# Fitting an antibody to a Flavobacteriales acid protease

This site on an acid protease from Flavobacteriales poses a problem of mixed chemistry. Lysines and carboxylates lie among isoleucines across strands, loops and helices, so a binder must cover nonpolar surface without stranding the polar groups beside it.

Target sequence: MQVEKGNNYLSKKIQILKSGHLITDCLVNGVSAKVIIDTGASNSCIDSNSSEIFKVKVENYDEQASSATEKIKNMFISKNNSIDIVGFVIKNFKLFVFDMNHINETLEENECIKIDGIIGNDILNTYEAIINFKLKKIYLKLDL

Starting antibody Fv: VH: QITLKESGPTLVKPTQTLTLTCTFSGFLLDSVGMAISWIRQPPGKALEWLASIDDEDEKDYNPSLKSRLTVTKDTSKNQVVLTMTNMDPVDTATYYCARNNWGIFDYWGQGTLVTVSS VL: DIQMTQSPSSLSTSVGDRVTITCRASQDIYRGLAWYQQKPGKAPKLLIYDASWLRSGVASRFSGSGSGTDFTFTISSLQPEDVATYFCQQHYSSSATFGQGTKLEIK

This is the structural model for those sequences.
């Protein structure tokens, strides 16, 4: 399958774990982060245990999210972040911040991998992502 | 059943060039975050990282040894080659190749002892 | 260049005892630290990565802790098969560096 002709797609190599998780690196505020690409996640996130490394400034609780469900407790928002996955910087980006120890415990059971964050549909849908399992690549459409 | 195996000479004379080959199986060097690294250990001493080469042919070298080291790969043969010039008796060590997964050495070869002596 | 200082250089203790080994980095490496076990004549074996994450298949008596510059490796109850040399390694930088090792013996 070929990327559509005439579109500005940039690509990034991924690692596919035995568990099926898709792993890559990206720059978060200029610092290299190891991330899951997760088509089941609505929002992109950073691990609260790593927020200092990635220069992620945490703001107050999202009061709407906290009041809507008790399961969203201890989730923070950070604004004005930069993300670079495929060589193009996405600026003024909102990241959710929460403790990812439970995810990393699951990954450890199957792989020697600890992640710093998740790339979700807020990026994947916006940039019309294509995931090529044969070539082990993700493509993002950056319409310039 | 991931394996790596070092091959090459076990005895080298001072000033000669050492060439070691790492042959690996059970995985492909085709993913981000994955590299093959060379690490050595003099008898009874600490491990010393020498060089790494990744899937994109990006190379890293120990700064103290960089002028003497070259790492290359042949993806079609699942091989990585280390070349180290101007060998000296202090370079006597066991040389390992290892799979480097995001900076962590998760699988190692058995190692090969290289003795540098006249 | 990130220097790793490991302490003690050797340790002799009894089966069932708690073992503690420390590793100090010359600069902040956050949680980018791994621990390896090496038995005589064998290649190192990865036990712990990212300071505290136990590799699958490694016995639960092994643990790691710390962040920043100070790190600790613990064996909660020493077993005879744990006689080995233990090394820390920083994986924060692409230029990996190792501690000098701690030789663990049973007295």
């Amino acid at each position: 399958m070929q990327v559509e002709k005439g579109n500005n797609y940039l690509s990034k190599k991924i690692q596919i774990l035995k568990s099926g998780h898709l792993i890559t690196d990206c720059l978060v505020n200029g610092v290299s982060a190891k991330v899951i690409i997760d088509t089941g996640a609505s929002n992109s996130c950073i691990d609260s245990n790593s927020s200092e490394i990635f220069k992620v400034k945490v703001e107050n609780y999202d009061e709407q999210a906290s009041s809507a469900t008790e399961k969203i407790k201890n989730m923070f928002i950070s604004k004005n972040n930069s993300i670079d996955i495929v060589g193009f910087v996405i600026k003024n980006f909102k990241l959710f911040v929460f403790d990812m120890n439970h995810i990393n415990e699951t990954l450890e059971e199957n792989e020697c991998i600890k992640i710093d964050g998740i790339i979700g549909n807020d990026i994947l849908n916006t940039y019309e992502a294509i995931i090529n399992f044969k070539l082990k690549k993700i493509y993002l459409k950056l319409d310039l | 059943q991931i394996t790596l195996k070092e091959s090459g000479p076990t005895l080298v004379k001072p000033t000669q060039t050492l060439t070691l080959t790492c042959t690996f199986s059970g995985f492909l060097l085709d993913s981000v975050g994955m590299a093959i690294s060379w690490i050595r250990q003099p008898p009874g001493k600490a491990l010393e990282w020498l060089a790494s080469i990744d899937d994109e042919d990006e190379k890293d070298y120990n700064p103290s040894l960089k002028s003497r080291l070259t790492v290359t790969k042949d993806t079609s043969k699942n091989q990585v080659v280390l070349t180290m010039t101007n060998m000296d008796p202090v370079d006597t060590a066991t040389y390992y190749c290892a799979r480097n997964n995001w900076g962590i050495f998760d699988y190692w070869g058995q190692g090969t002892l290289v003795t540098v002596s006249s | 260049d990130i220097q790793m200082t490991q302490s003690p250089s050797s340790l002799s203790t009894s089966v069932g005892d708690r073992v503690t080994i420390t590793c100090r980095a010359s600069q902040d490496i956050y949680r980018g630290l791994a621990w390896y076990q090496q038995k005589p004549g064998k290649a190192p074996k990865l036990l712990i990565y990212d300071a505290s994450w136990l590799r699958s298949g490694v016995a639960s008596r092994f643990s790691g802790s710390g962040s920043g510059t100070d790190f600790t490796f613990t064996i909660s109850s020493l077993q005879p098969e744990d006689v080995a040399t233990y090394f820390c390694q920083q994986h924060y930088s692409s230029s990996a560096t190792f501690g000098q090792g701690t030789k663990l013996e049973i007295k």

All structures and binding effects here come from computation rather than measurement. Numbering is sequential along each chain. Antibody residues are marked VH or VL, and unmarked residues belong to the target.

Initially, CDR-H1 lies along K13 to Q15, VH W102 rests against I23, T24, D25, K34 and I113, and CDR-L2 meets the stretch from N101 to K114. Each trial mutates the current lead, the best design so far.

## 1. VH S31N

VH S31 in CDR-H1 rests against Q15. Changing it to asparagine gives a large predicted loss. The complex cannot be modelled reliably, so contacts offer no explanation, and the starting design remains the current lead.

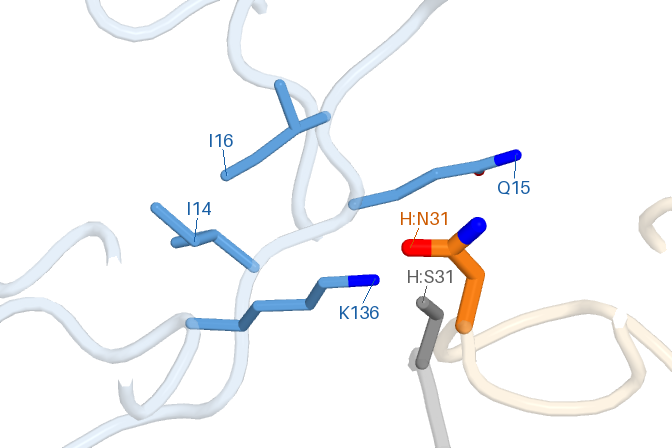
VH S31N, with the old side chain gray, the new one orange, and target I14, Q15, I16 and K136 blue. In every panel, a dashed line is a polar contact in that particular model; some don't hold up in repeat predictions, and the text doesn't count them.

## 2. VH V32Y

Next door, tyrosine replaces VH V32, which lies against K13, I14 and Q15. Predicted affinity rises, and the mutation is kept. The tyrosine contacts K12, K13, I14 and D25, hydrogen bonding to K12 and D25. Its reach and polar tip probably outweigh looser packing at VH S31 and a lost salt bridge between VH D55 and K13.

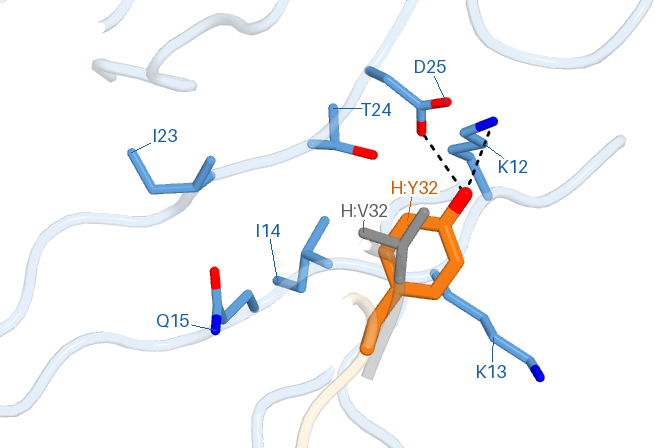
VH V32Y with target K12 to Q15 and I23 to D25.

## 3. VH S31N

Asparagine is tried again at VH S31, which now only grazes Q15 and K136. This variant is predicted to bind more tightly and becomes the current lead. The asparagine sits against Q15 and hydrogen bonds to K136 and the I16 backbone, while the VH Y32 backbone gains a bond to Q15. Only the tyrosine distinguishes this from trial 1, so it may position the loop to accommodate the amide.

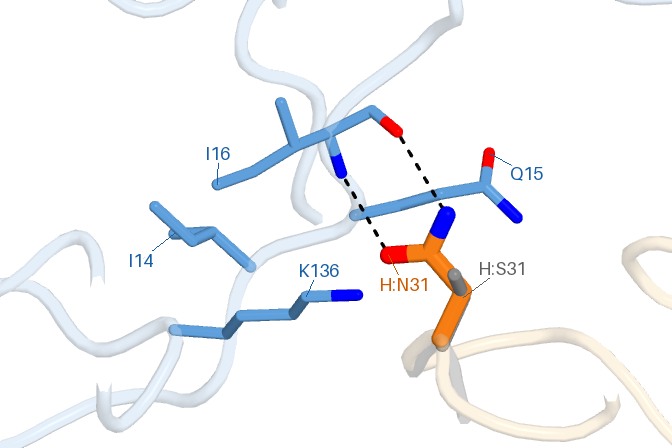
VH S31N beside target I14, Q15, I16 and K136.

## 4. VH M34W

VH M34, a CDR-H1 residue that just brushes Q15, becomes tryptophan. The mutation is predicted to be deleterious. The indole scarcely reaches Q15 and E111, and both VH Y32 and VH N101 lose hydrogen bonds to Q15, suggesting that its bulk disturbs the neighbours.

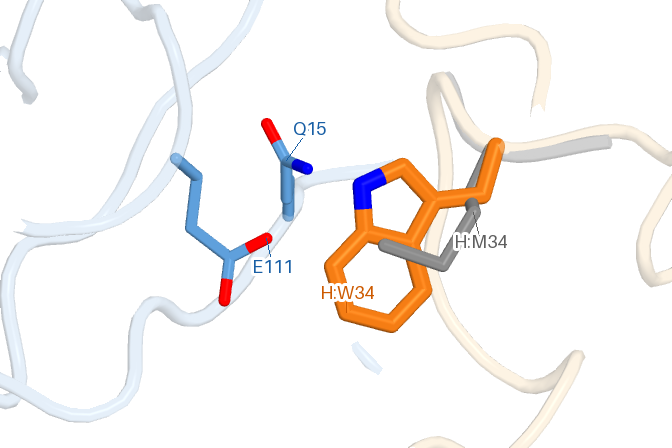
VH M34W with target Q15 and E111.

## 5. VH N101F

In CDR-H3, VH N101 hydrogen bonds to Q15. With phenylalanine there, predicted affinity falls. The ring contacts Q15, E111, C112 and I113 but cannot supply that bond. VH N31 also loses its bond to K136, and VH W102 its packing against I23. The added nonpolar contact apparently cannot compensate.

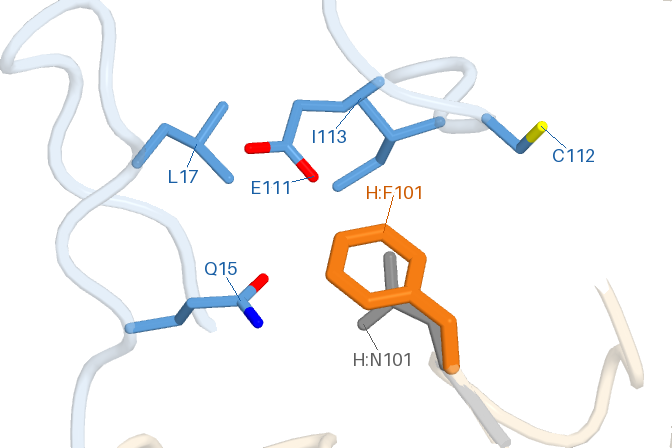
VH N101F with target Q15, L17 and E111 to I113.

## 6. VH Y32A

Alanine removes the VH Y32 ring, which spans K12 to I14 and hydrogen bonds to D25. The result is a predicted loss. Alanine still contacts K13 to Q15 and makes a backbone hydrogen bond with I14, so the missing reach to K12 and D25 is the likely cost.

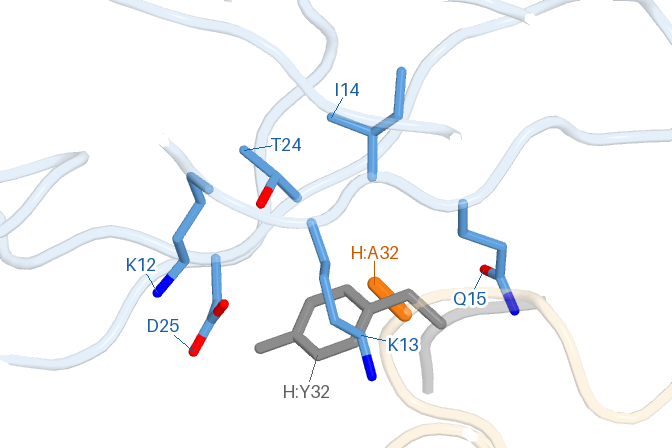
VH Y32A with target K12 to Q15, T24 and D25.

## 7. VL R55D

Aspartate reverses the charge of VL R55, which leans on C112 from CDR-L2. The variant is predicted to bind more weakly. The aspartate forms a salt bridge with K134, but the antibody docks differently, so this is no simple addition to the existing interface.

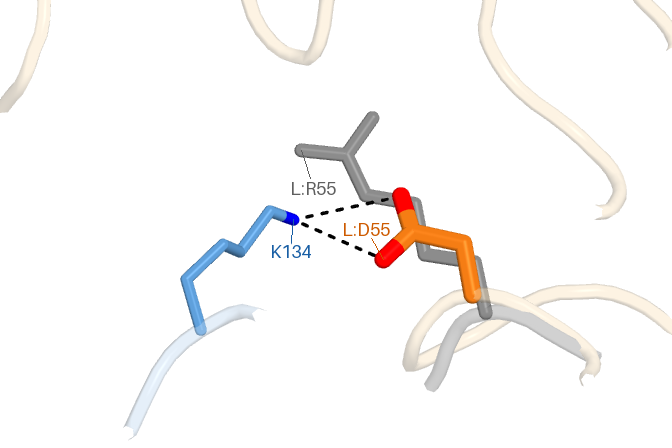
VL R55D with target K134, the old binder superimposed on the new pose.

## 8. VL S56R

Neighbouring VL S56, which contacts E108 and hydrogen bonds to it through the backbone, becomes arginine. Predicted affinity is about the same, and serine stays. Arginine keeps both interactions without adding a salt bridge, consistent with a contact that depends mostly on the main chain.

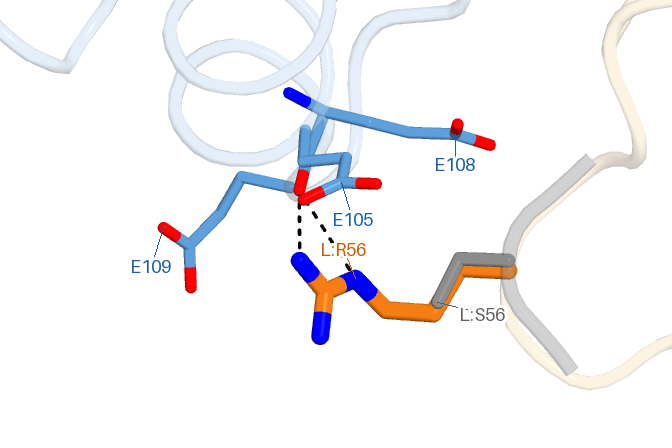
VL S56R with target E105, E108 and E109.

## 9. VH Y32E

Glutamate replaces VH Y32, the hydrogen-bond partner of D25. Predicted affinity falls sharply. The new side chain lies along K13 to Q15 but brings its carboxylate close to D25. That repulsion plausibly explains why it fares worse than alanine, despite the nearby lysines.

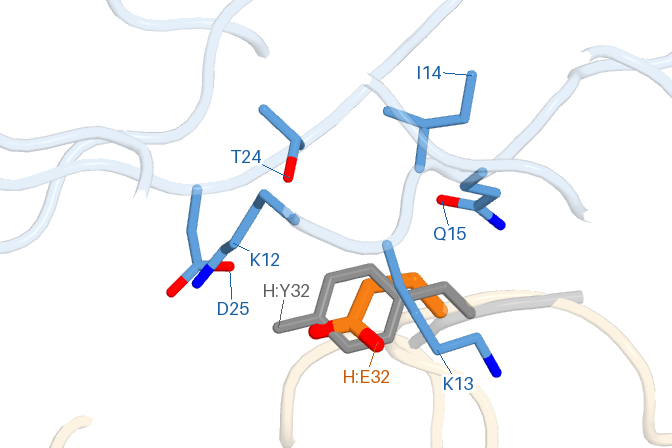
VH Y32E with target K12 to Q15, T24 and D25.

## 10. VH I104L

VH I104 in CDR-H3 has no consistent contact with the target. Leucine here is predicted to be neutral and is not kept. It merely grazes C112, so this conservative exchange probably lies too far out to matter.

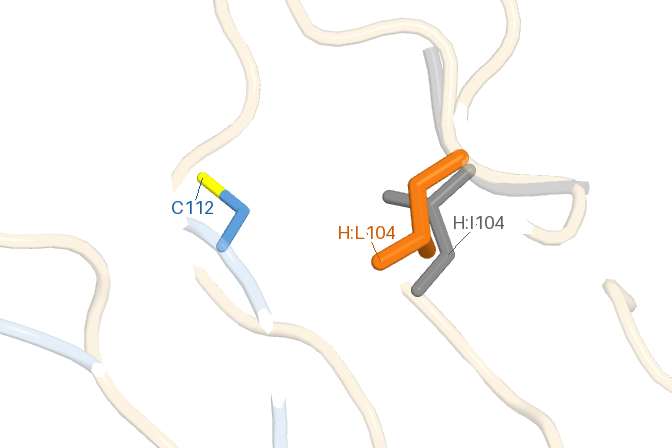
VH I104L with target C112.

## 11. VH N101D

VH N101, hydrogen bonded to Q15, trades its amide for a carboxylate. A large predicted loss follows, with no dependable pose to inspect. Aspartate's side chain cannot donate a hydrogen bond and might be repelled by E111, but both explanations are conjecture.

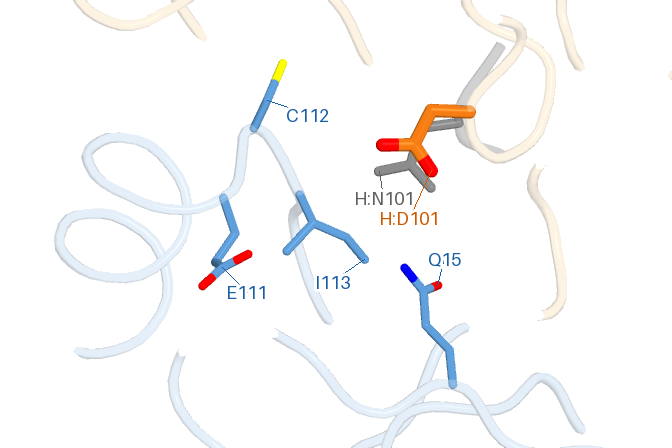
VH N101D with target Q15 and E111 to I113.

## 12. VL R31Y

VL R31 in CDR-L1 hydrogen bonds to S50 and the N49 backbone, rests on I53 and sits near the similarly charged K114. Tyrosine is predicted to be deleterious. It retains the I53 contact but neither hydrogen bond, and VL Y49 loses its bond to the I113 backbone. Those bonds seem worth more than any relief from repulsion.

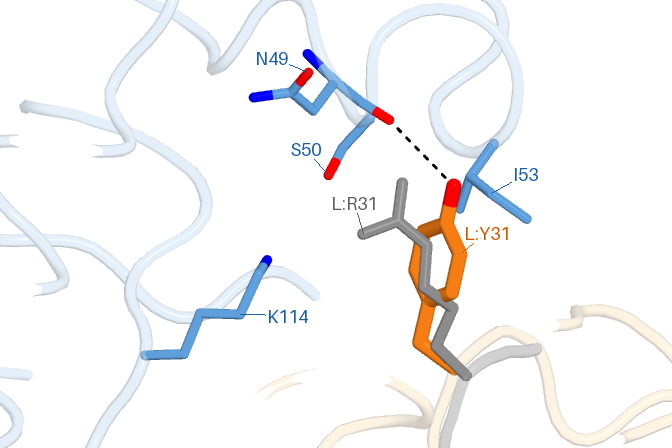
VL R31Y with target N49, S50, I53 and K114.

## 13. VL S56Y

Tyrosine takes the place of VL S56 against E108. Predicted binding is essentially unchanged, so the current lead stands. The backbone hydrogen bond persists, and an added contact with E109 appears to contribute little.

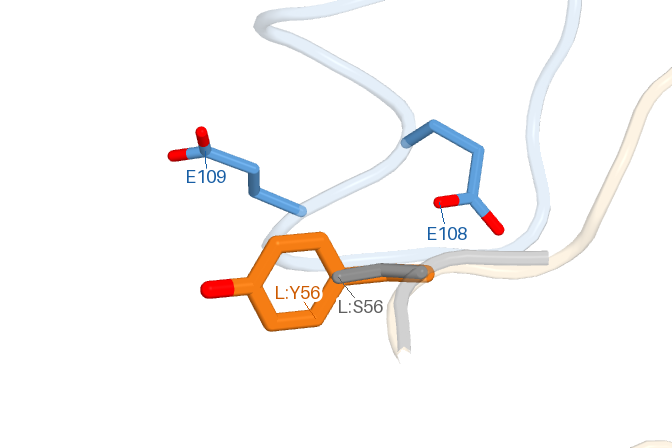
VL S56Y with target E108 and E109.

## 14. VL R55Y

VL R55, lying against C112, becomes tyrosine. The variant is predicted to bind much more weakly. The C112 contact survives, but VH N31, VH W102 and VL R31 lose interactions with K136, I23 and S50, respectively. Both replacements tried here remove a positive charge near E108, which may matter, although the local contacts do not establish a cause.

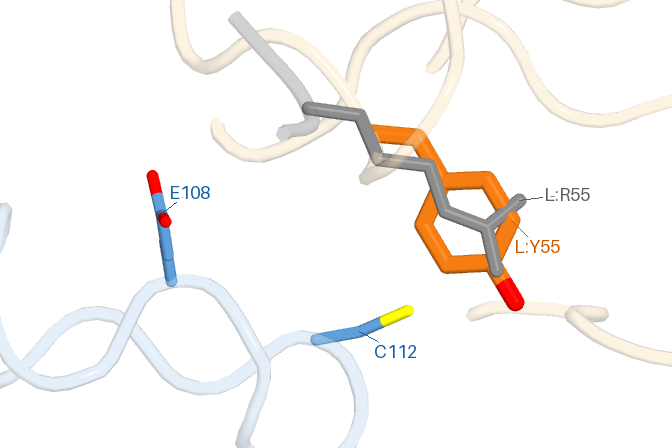
VL R55Y with target E108 and C112.

## 15. VL R31D

Aspartate replaces VL R31, which reaches N49, S50 and I53. The predicted loss is large, and the antibody's placement becomes uncertain. A short acid presumably cannot reproduce arginine's hydrogen bonds, whatever attraction K114 might offer.

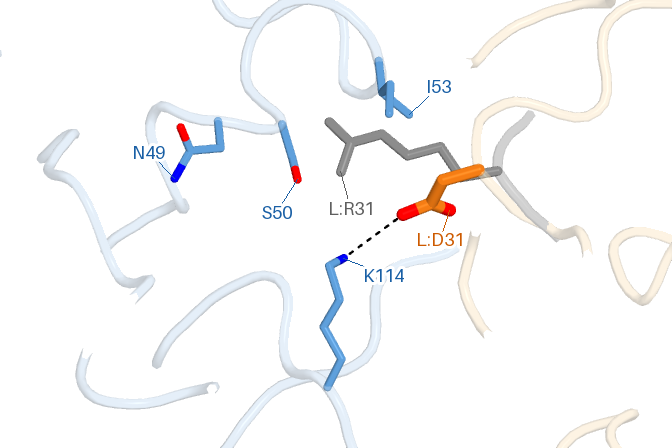
VL R31D with target N49, S50, I53 and K114.

## 16. VH G33K

VH G33 in CDR-H1, in marginal contact with Q15, becomes lysine. This gives a predicted gain and is kept. The lysine only skims Q15 and D25, while VH Y32 gains packing against Q15. Attraction to D25 or a less flexible loop could contribute, but such light contacts leave the reason open.

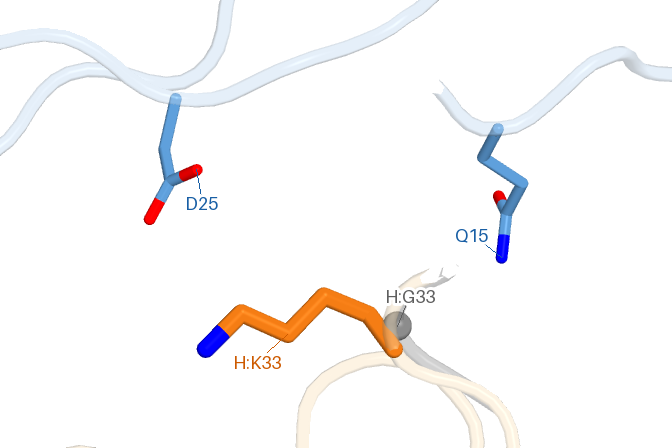
VH G33K with target Q15 and D25.

## What this target wants

The best design carries VH S31N, V32Y and G33K. It has a confidently modelled interface and is predicted to bind much more tightly than the start.

Final sequence: VH: QITLKESGPTLVKPTQTLTLTCTFSGFLLDNYKMAISWIRQPPGKALEWLASIDDEDEKDYNPSLKSRLTVTKDTSKNQVVLTMTNMDPVDTATYYCARNNWGIFDYWGQGTLVTVSS VL: DIQMTQSPSSLSTSVGDRVTITCRASQDIYRGLAWYQQKPGKAPKLLIYDASWLRSGVASRFSGSGSGTDFTFTISSLQPEDVATYFCQQHYSSSATFGQGTKLEIK

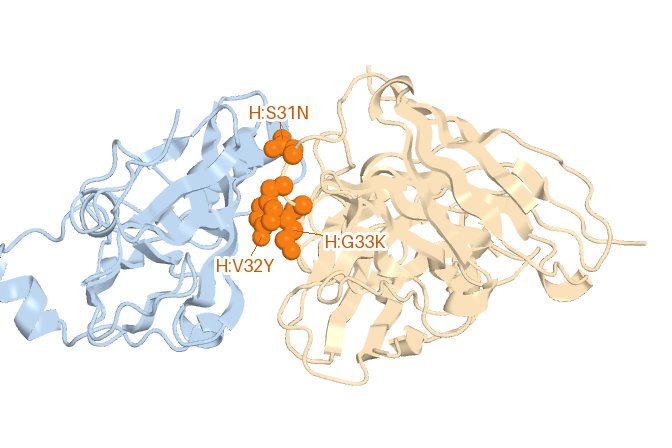
The final complex, with the target pale blue, the binder pale orange and the mutated side chains as orange spheres.

The predictions favor a close fit between CDR-H1 and the target's K12 to I16 stretch. That means tyrosine at VH 32 to reach K12 and D25, asparagine at VH 31 once that tyrosine is present, and lysine over glycine at VH 33.

They also favor keeping a neutral amide at VH 101 for Q15 and arginines at VL 31 and VL 55. The aromatics VH W102, VL Y30, VL Y49 and VL W53 supply much of the modelled packing, while VH D30, VH D55 and VH E56 pair with target lysines, though none of these was mutated.

The changes tried at VL 56 and VH 104 make little predicted difference. The predictions argue against extra bulk at VH 34, aromatic replacements for VH N101 or either arginine, and especially acids at VH 32, VH 101 and VL 31. On this mixed surface, a nearby lysine is not reason enough to add a carboxylate.